An arginine stands out among the small alanine and threonine side chains on one helix of the target, the Lsr2 protein of Actinomycetes. Beyond it lie a charged loop and a short helix bearing leucines. An 84-residue minibinder faces this surface, mainly through its fourth helix. The structures and the direction of every change in binding are computational predictions, unconfirmed by experiment.

Target sequence: MTSTFHNEIKLGEVNYRLSATTDSDESMVLDLLGSLDSGEVVADGRLRLPVEGGTTIGKLLARVLGAHTRLRSRASRHANANQPWTESLDTELRTTWLTPTDAPSPTLIRSLADDMQRSPTAIRARLARVGCDPDVPGRELSATAAVLLGGKSGATQGKT

Starting binder: MSFDEFIEYMKKRVVKEVKELLKKNGLEISEEEIEKAFDKYAKLYEEEIKEYHEESDDEDYENNKDWIVVFKIKILDYFLEKAQ

Predicted complex (target, then binder):
Amino acid sequence: MTSTFHNEIKLGEVNYRLSATTDSDESMVLDLLGSLDSGEVVADGRLRLPVEGGTTIGKLLARVLGAHTRLRSRASRHANANQPWTESLDTELRTTWLTPTDAPSPTLIRSLADDMQRSPTAIRARLARVGCDPDVPGRELSATAAVLLGGKSGATQGKT
Amino acid sequence: MSFDEFIEYMKKRVVKEVKELLKKNGLEISEEEIEKAFDKYAKLYEEEIKEYHEESDDEDYENNKDWIVVFKIKILDYFLEKAQ
Repeated sequence: MTSTFHNEIKLGEVNYRLSATTDSDESMVLDLLGSLDSGEVVADGRLRLPVEGGTTIGKLLARVLGAHTRLRSRASRHANANQPWTESLDTELRTTWLTPTDAPSPTLIRSLADDMQRSPTAIRARLARVGCDPDVPGRELSATAAVLLGGKSGATQGKT
Repeated sequence: MSFDEFIEYMKKRVVKEVKELLKKNGLEISEEEIEKAFDKYAKLYEEEIKEYHEESDDEDYENNKDWIVVFKIKILDYFLEKAQ
């Protein structure tokens, strides 16, 4: 007996299709295809597995891919992730944030993260510490809120 | 740690710390009100936190204070602005 199951998902800009075909001889074949909307193929693969133990092999695959993703995240950590913030960097953050712009907050945060080689979350946190509202470009936070967390208030130089 | 456990970990820590900071500034805000504010911002940031959580392990969660800082300052700002 031959049966085919397939599923499709979109992850980022890639459309993934995974097909599993079994026949009466106890084998199954998994076919993976990942393509961009342009039609360019960026992922493909074929696995031949015994039908028995498919659930177990599926869990093994998930564990290996998960481990690889975690290793890659550690290796691709932003170059400046553990470097101290400087007064020059704080001024650049604050000046950029308080300069009029049409860009939405997430776009500006990603640009700053790339420019400074820090994670987007680190950018959000530092914006807050230098008295900028990380959700509203151009907006200053309450000076009291910034001071309570040991941050700088709305002047060019924060208070200790 | 699951996403829900990560959110709950942050919530417990943020609520406690914000309550103390507001009290230092003369504001007695109930834990219940601070929890509501946390839940609002957690929903607002949900996709970003999910992306972060998906790529982190347990040690990263315990050592990464950046989301805690974001929640604390946004919630402090909210209540301090409201009190004016």

Each trial mutates the working design, the best binder so far, and is compared with it.

## Trial 1: the first helix

Asn25Asp leaves predicted affinity about level. The binder's Asn25 rests against target Leu148, and the similarly shaped aspartate does the same, so the added charge appears to matter little here. The mutation is not kept.

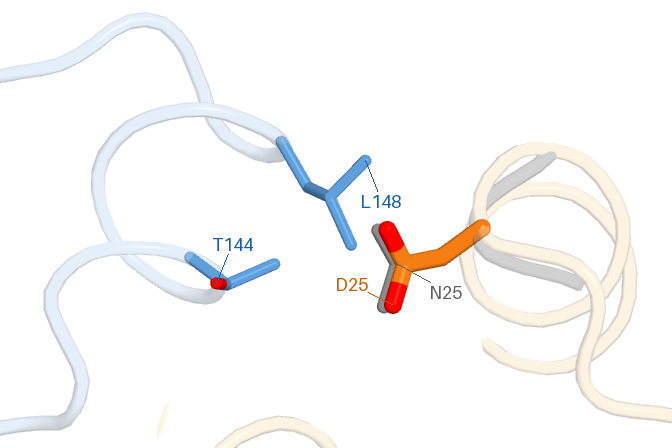
Asn25Asp near target Thr144 and Leu148, with the old binder overlaid on the new pose, the old side chain gray, the new one orange and target residues blue. The close-ups each come from a single predicted structure, whose polar contacts are dashed; the text follows the consensus of the predictions, so the two can differ.

## Trial 2: exchanging acids

With Asp60Glu and Glu81Asp, the modelled interaction is essentially unchanged. The longer acid at binder position 60 reaches target Arg70, where aspartate had no stable partner. At position 81, glutamate grazes target Arg139 and Ser142, and aspartate grazes only Arg139. Both mutations preserve charge, and neither is retained.

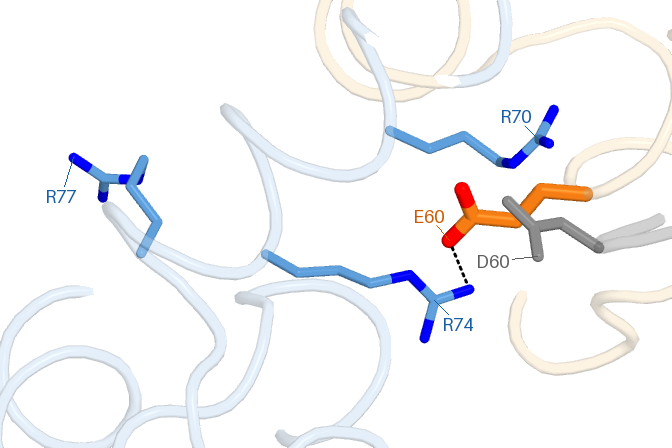
Asp60Glu with target Arg70, Arg74 and Arg77.

## Trial 3: the middle of helix 4

Ile73Ala outperforms the starting binder in silico by a wide margin. The isoleucine packs against target Ala128, Leu141 and Leu149, whereas alanine touches just the leucines. Nearby, the binder's Leu76 gains contact with target Leu148, its Asp77 gains a hydrogen bond to Ser142, and its Lys74 no longer sits close to the like charge of Arg139.

A plausible reading is that isoleucine is too bulky for this hydrophobic spot, and that a methyl group lets the whole helix seat better. Ala73 enters the working design.

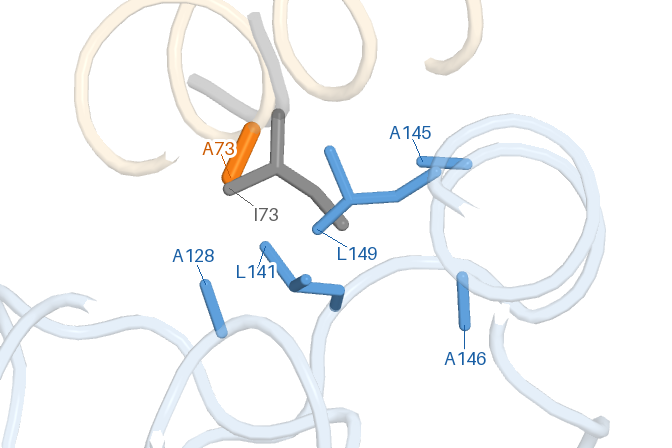
Ile73Ala among target Ala128, Leu141, Ala145, Ala146 and Leu149.

## Trial 4: positions 56, 74 and 81

Predicted affinity falls with Ser56Asp, Lys74Asn and Glu81Tyr. The binder's Lys74 forms salt bridges with target Asp133 and Asp135, while the shorter, neutral asparagine keeps only a hydrogen bond to Asp135. Tyr81 lies against target Arg139 and Ser142 but gives up the salt bridge that Glu81 makes with Arg139 in the working design. Position 56 brushes target Arg70 before and after.

Lost charge pairing probably explains the decline, although the mutations cannot be judged separately. All are discarded.

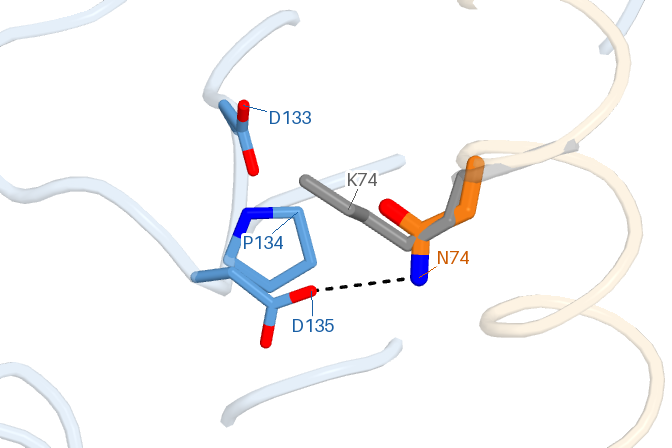
Lys74Asn beside target Asp133, Pro134 and Asp135.

## Trial 5: branched side chains

The binder carrying Val70Ile and Leu80Ile is expected to be a stronger one. Its partners stay the same: position 70 packs against target Arg124 and Ala125, and position 80 against Thr144 and Ala145. Isoleucine adds a carbon at the first site and moves a branch at the second, which may improve the fit, but the contacts do not reveal the source of the gain. Both mutations are carried forward.

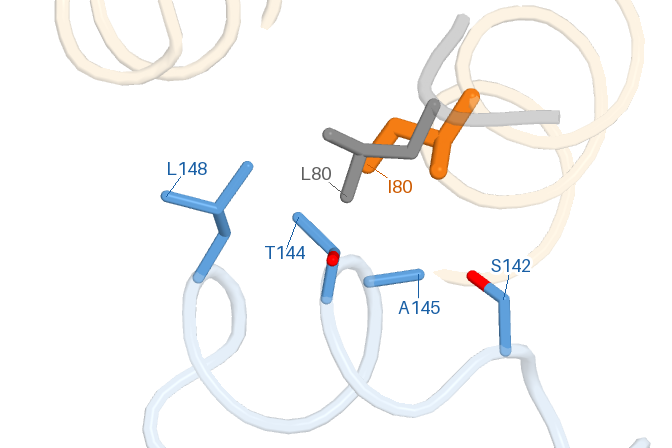
Leu80Ile with target Ser142, Thr144, Ala145 and Leu148.

## Trial 6: positions 21, 52 and 69

The modelled interaction gets weaker with Leu21Val, Tyr52Arg and Val69Ala. The binder's Val69 lies across target Ala125, Arg129 and Leu149, and alanine holds none of these contacts. Arg52 only skims target Ser119, where tyrosine packed against Thr121. Val21 makes firmer contact with target Leu148 than leucine did, but the binder's Lys72 and Leu76 leave Leu149 and Leu148, respectively.

A gap left at position 69 is a reasonable suspect, though it is not tested alone. The working design stands.

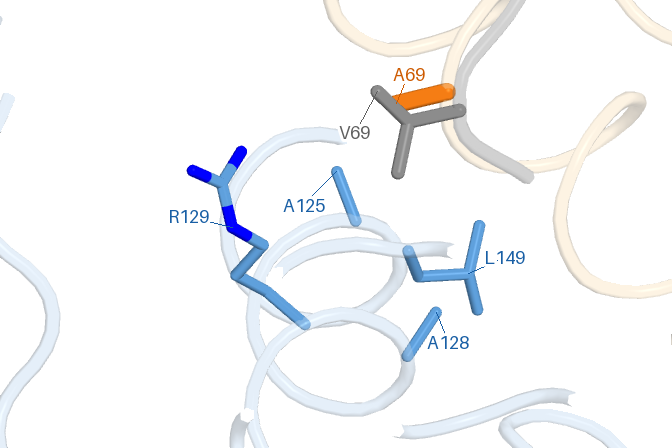
Val69Ala facing target Ala125, Ala128, Arg129 and Leu149.

## Trial 7: positions 59, 72 and 76

The combination of Glu59Lys, Lys72Glu and Leu76Tyr underperforms in silico. Binder position 59 has no lasting target contact with either charge, and Glu72 loses the lysine's packing against target Leu149. Tyr76 spreads from target Leu148 onto Thr144 and Ala145, while the binder's Asn25, Ile80 and Glu81 lose contact with Leu148, Ala145 and Ser142, respectively. The ring may therefore gain surface by displacing its neighbours. The set is dropped.

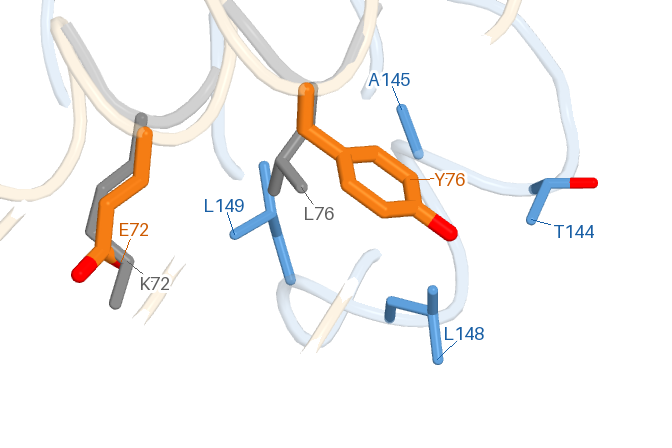
Leu76Tyr and Lys72Glu along target Thr144, Ala145, Leu148 and Leu149.

## Trial 8: positions 44, 48 and 81

Predicted affinity rises with Leu44Phe, Glu48Phe and Glu81Arg. The binder's Phe48 trades a salt bridge with target Arg124 for packing against that arginine and Pro106, both of which offer surfaces suited to an aromatic ring. Arg81 keeps the contact with target Ser142 and adds a hydrogen bond to the backbone of Glu140, despite nearing the positive Arg139. Phe44, like leucine, only grazes target Asp135.

The new packing, the hydrogen bond or both could account for the improvement. All three mutations join the working design.

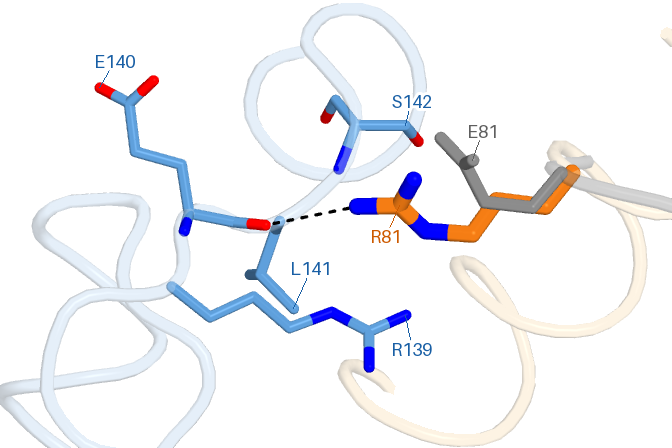
Glu81Arg beside target Arg139, Glu140, Leu141 and Ser142.

## Trial 9: around target Thr121

Tyr52Met with Asp66Phe gives what is expected to be a weaker binder. Met52 makes only marginal contact with target Thr121, against which tyrosine packed. Phe66 keeps the aspartate's contacts with target Thr121 and Ala125 and adds Ala122. Removing an acid near an arginine-rich helix could be costly, as could the ring's bulk, but the contacts leave the cause unclear. Neither mutation is adopted.

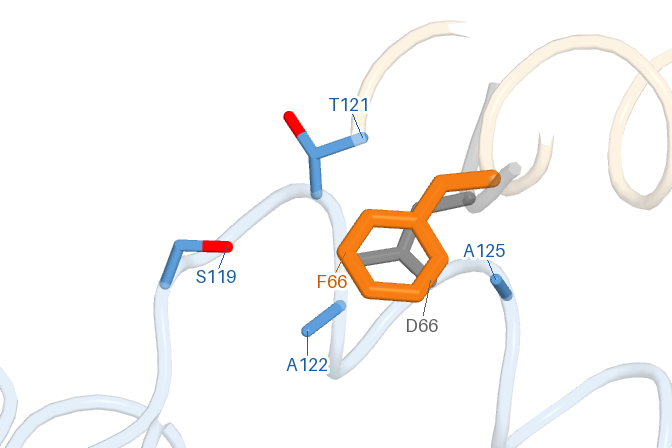
Asp66Phe with target Ser119, Thr121, Ala122 and Ala125.

## Trial 10: position 52

Tyr52Asp performs about as well as the working design in silico. A hydrogen bond to target Thr121 replaces the ring's packing, and the binder's Asp60 picks up target Arg70. Meanwhile, its Phe48 loses Pro106 and its Lys72 loses Leu149. These changes seem to balance, so position 52 apparently does not require an aromatic residue. Tyrosine stays.

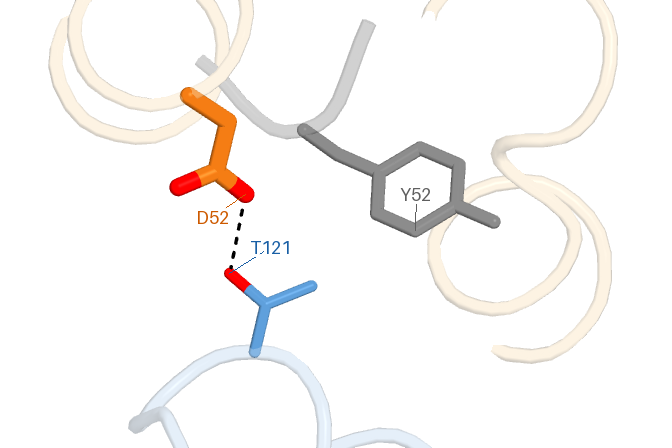
Tyr52Asp next to target Thr121.

## Trial 11: an added hydroxyl

Predicted affinity holds steady with Phe48Tyr. The binder's tyrosine still packs against target Arg124 but no longer against Pro106, and its Asp57 gains contact with Arg70. Either ring seems adequate beside the arginine, and the proline contact looks dispensable. The working design keeps phenylalanine.

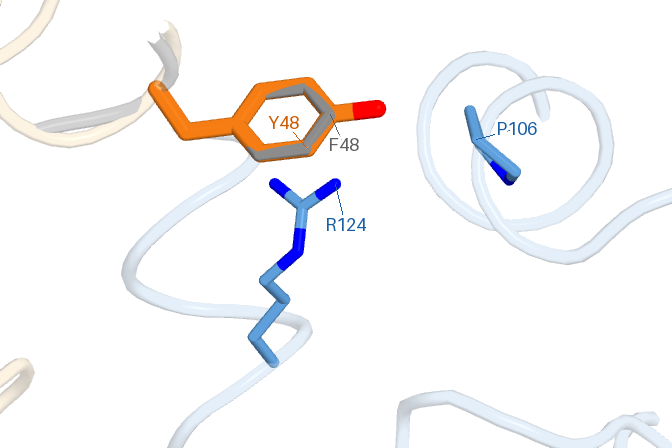
Phe48Tyr with target Pro106 and Arg124, the old binder overlaid on the new pose.

## Trial 12: positions 24, 48 and 57

With Lys24Leu, Phe48Glu and Asp57Gln, the modelled interaction weakens. The binder's Glu48 restores the original salt bridge to target Arg124 at the expense of the ring's packing. Gln57 gains a backbone hydrogen bond to target Arg70, where aspartate had no regular contact, and position 24 remains out of steady contact.

Together with trial 8, this suggests that a ring serves better than an acid at position 48, although other mutations accompany both comparisons. None is kept.

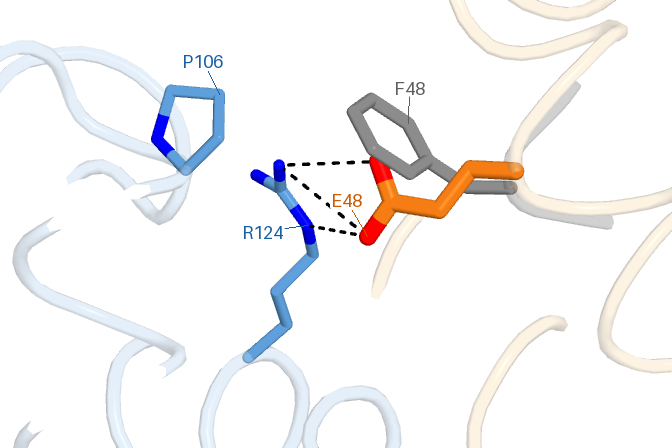
Phe48Glu facing target Pro106 and Arg124.

## Trial 13: two aspartates

Predicted affinity falls sharply with Asp57Tyr and Asp77Tyr. Tyr57 makes only a glancing contact with target Arg70. The binder's Asp77, although close to the negative target Asp133, hydrogen-bonds to both the backbone and side chain of Ser142. Tyrosine keeps the packing against target Leu141 but loses these bonds. The binder's Arg81 also loses its bond to Glu140, and its Val69 and Lys74 lose packing against Leu149 and Asp135, respectively.

A small carboxylate is well suited to accepting hydrogen bonds from a serine and its backbone, so position 77 is the likelier source of the loss. Both aspartates remain.

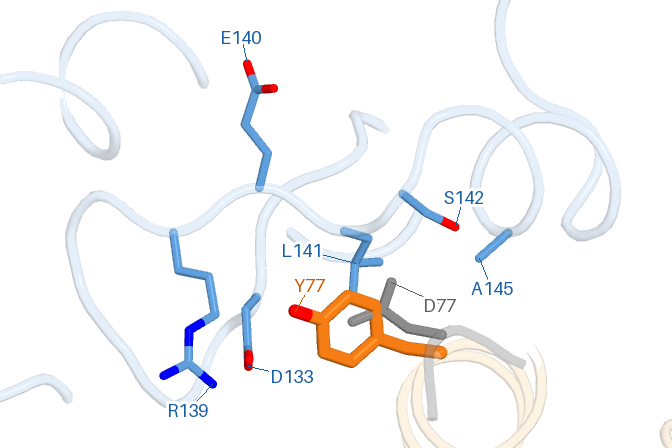
Asp77Tyr among target Asp133, Arg139, Glu140, Leu141, Ser142 and Ala145.

## Trial 14: positions 25, 52 and 69

Asn25Ala, Tyr52Asp and Val69Thr together leave the modelled interaction much as it was. The binder's Ala25 still touches target Leu148, and Asp52 again hydrogen-bonds to Thr121. Thr69, nearly the same shape as valine, preserves the packing against target Ala125, Arg129 and Leu149 and adds a hydrogen bond to Arg129. Size may thus matter more than strict hydrophobicity at position 69. The working design is unchanged.

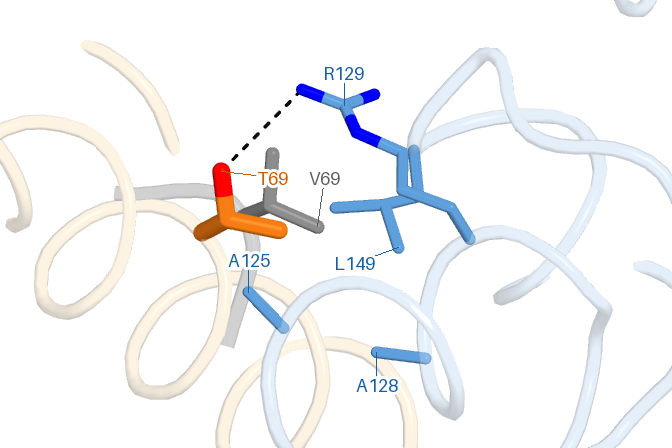
Val69Thr with target Ala125, Ala128, Arg129 and Leu149.

## Trial 15: positions 48, 69 and 77

A binder with Phe48Arg, Val69Phe and Asp77Gly is expected to be far weaker. Its Arg48 still packs against target Arg124 but brings like charges together. Phe69 shifts from target Ala125 to Ala128 while retaining Arg129 and Leu149. Gly77 forfeits the hydrogen bonds to target Ser142 and the packing against Leu141, merely brushing Ala145, and glycine also tends to destabilize helices. The binder's Ala73, Leu76 and Arg81 lose contacts too.

Any of the mutations could contribute, but both large predicted losses involve replacing Asp77. The set is rejected.

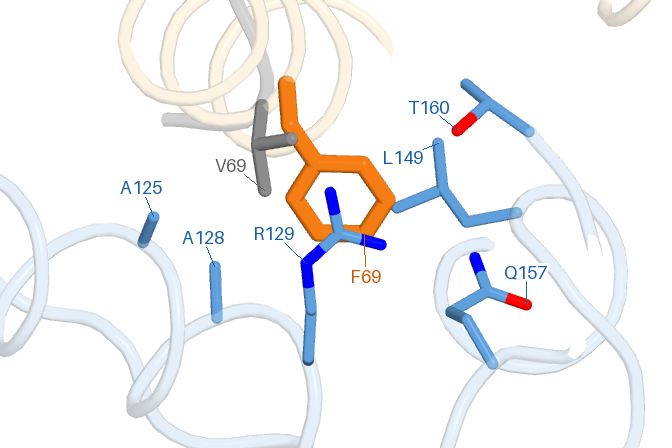
Val69Phe with target Ala125, Ala128, Arg129, Leu149, Gln157 and Thr160.

## The final design and its interface

The best design overall comes from trial 8 and carries Leu44Phe, Glu48Phe, Val70Ile, Ile73Ala, Leu80Ile and Glu81Arg. It far outperforms the starting binder in silico, and its interface is predicted with confidence.

Final binder: MSFDEFIEYMKKRVVKEVKELLKKNGLEISEEEIEKAFDKYAKFYEEFIKEYHEESDDEDYENNKDWIVIFKAKILDYFIRKAQ

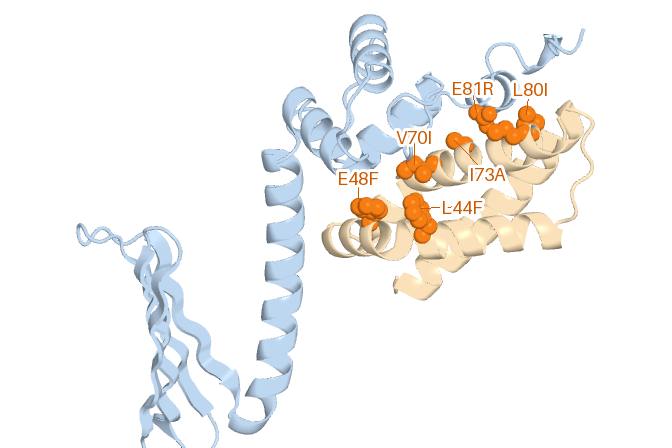
The final complex, with the target pale blue, the binder pale orange and side chains that differ from the start shown as orange spheres.

The predictions favor a closely fitted fourth helix. The clearest preference is for alanine over isoleucine at binder position 73, facing target Leu149. Around it, they favor medium-sized side chains: valine or threonine at 69, leucine at 76, and isoleucines at 70 and 80, which are supported only as a pair.

Evidence from combined mutations also points to Asp77 for hydrogen bonding to target Ser142, Lys74 for pairing with Asp133 and Asp135, and a ring at 48 against Arg124. Arg81, reaching the target's Glu140 backbone, belongs to a favored combination, while positions 25 and 52 tolerate some variation.

On the same joint evidence, the predictions argue against aromatic bulk at 66, 69 and 76, alanine at 69 and a charge at 48, and most strongly against losing the aspartate at 77.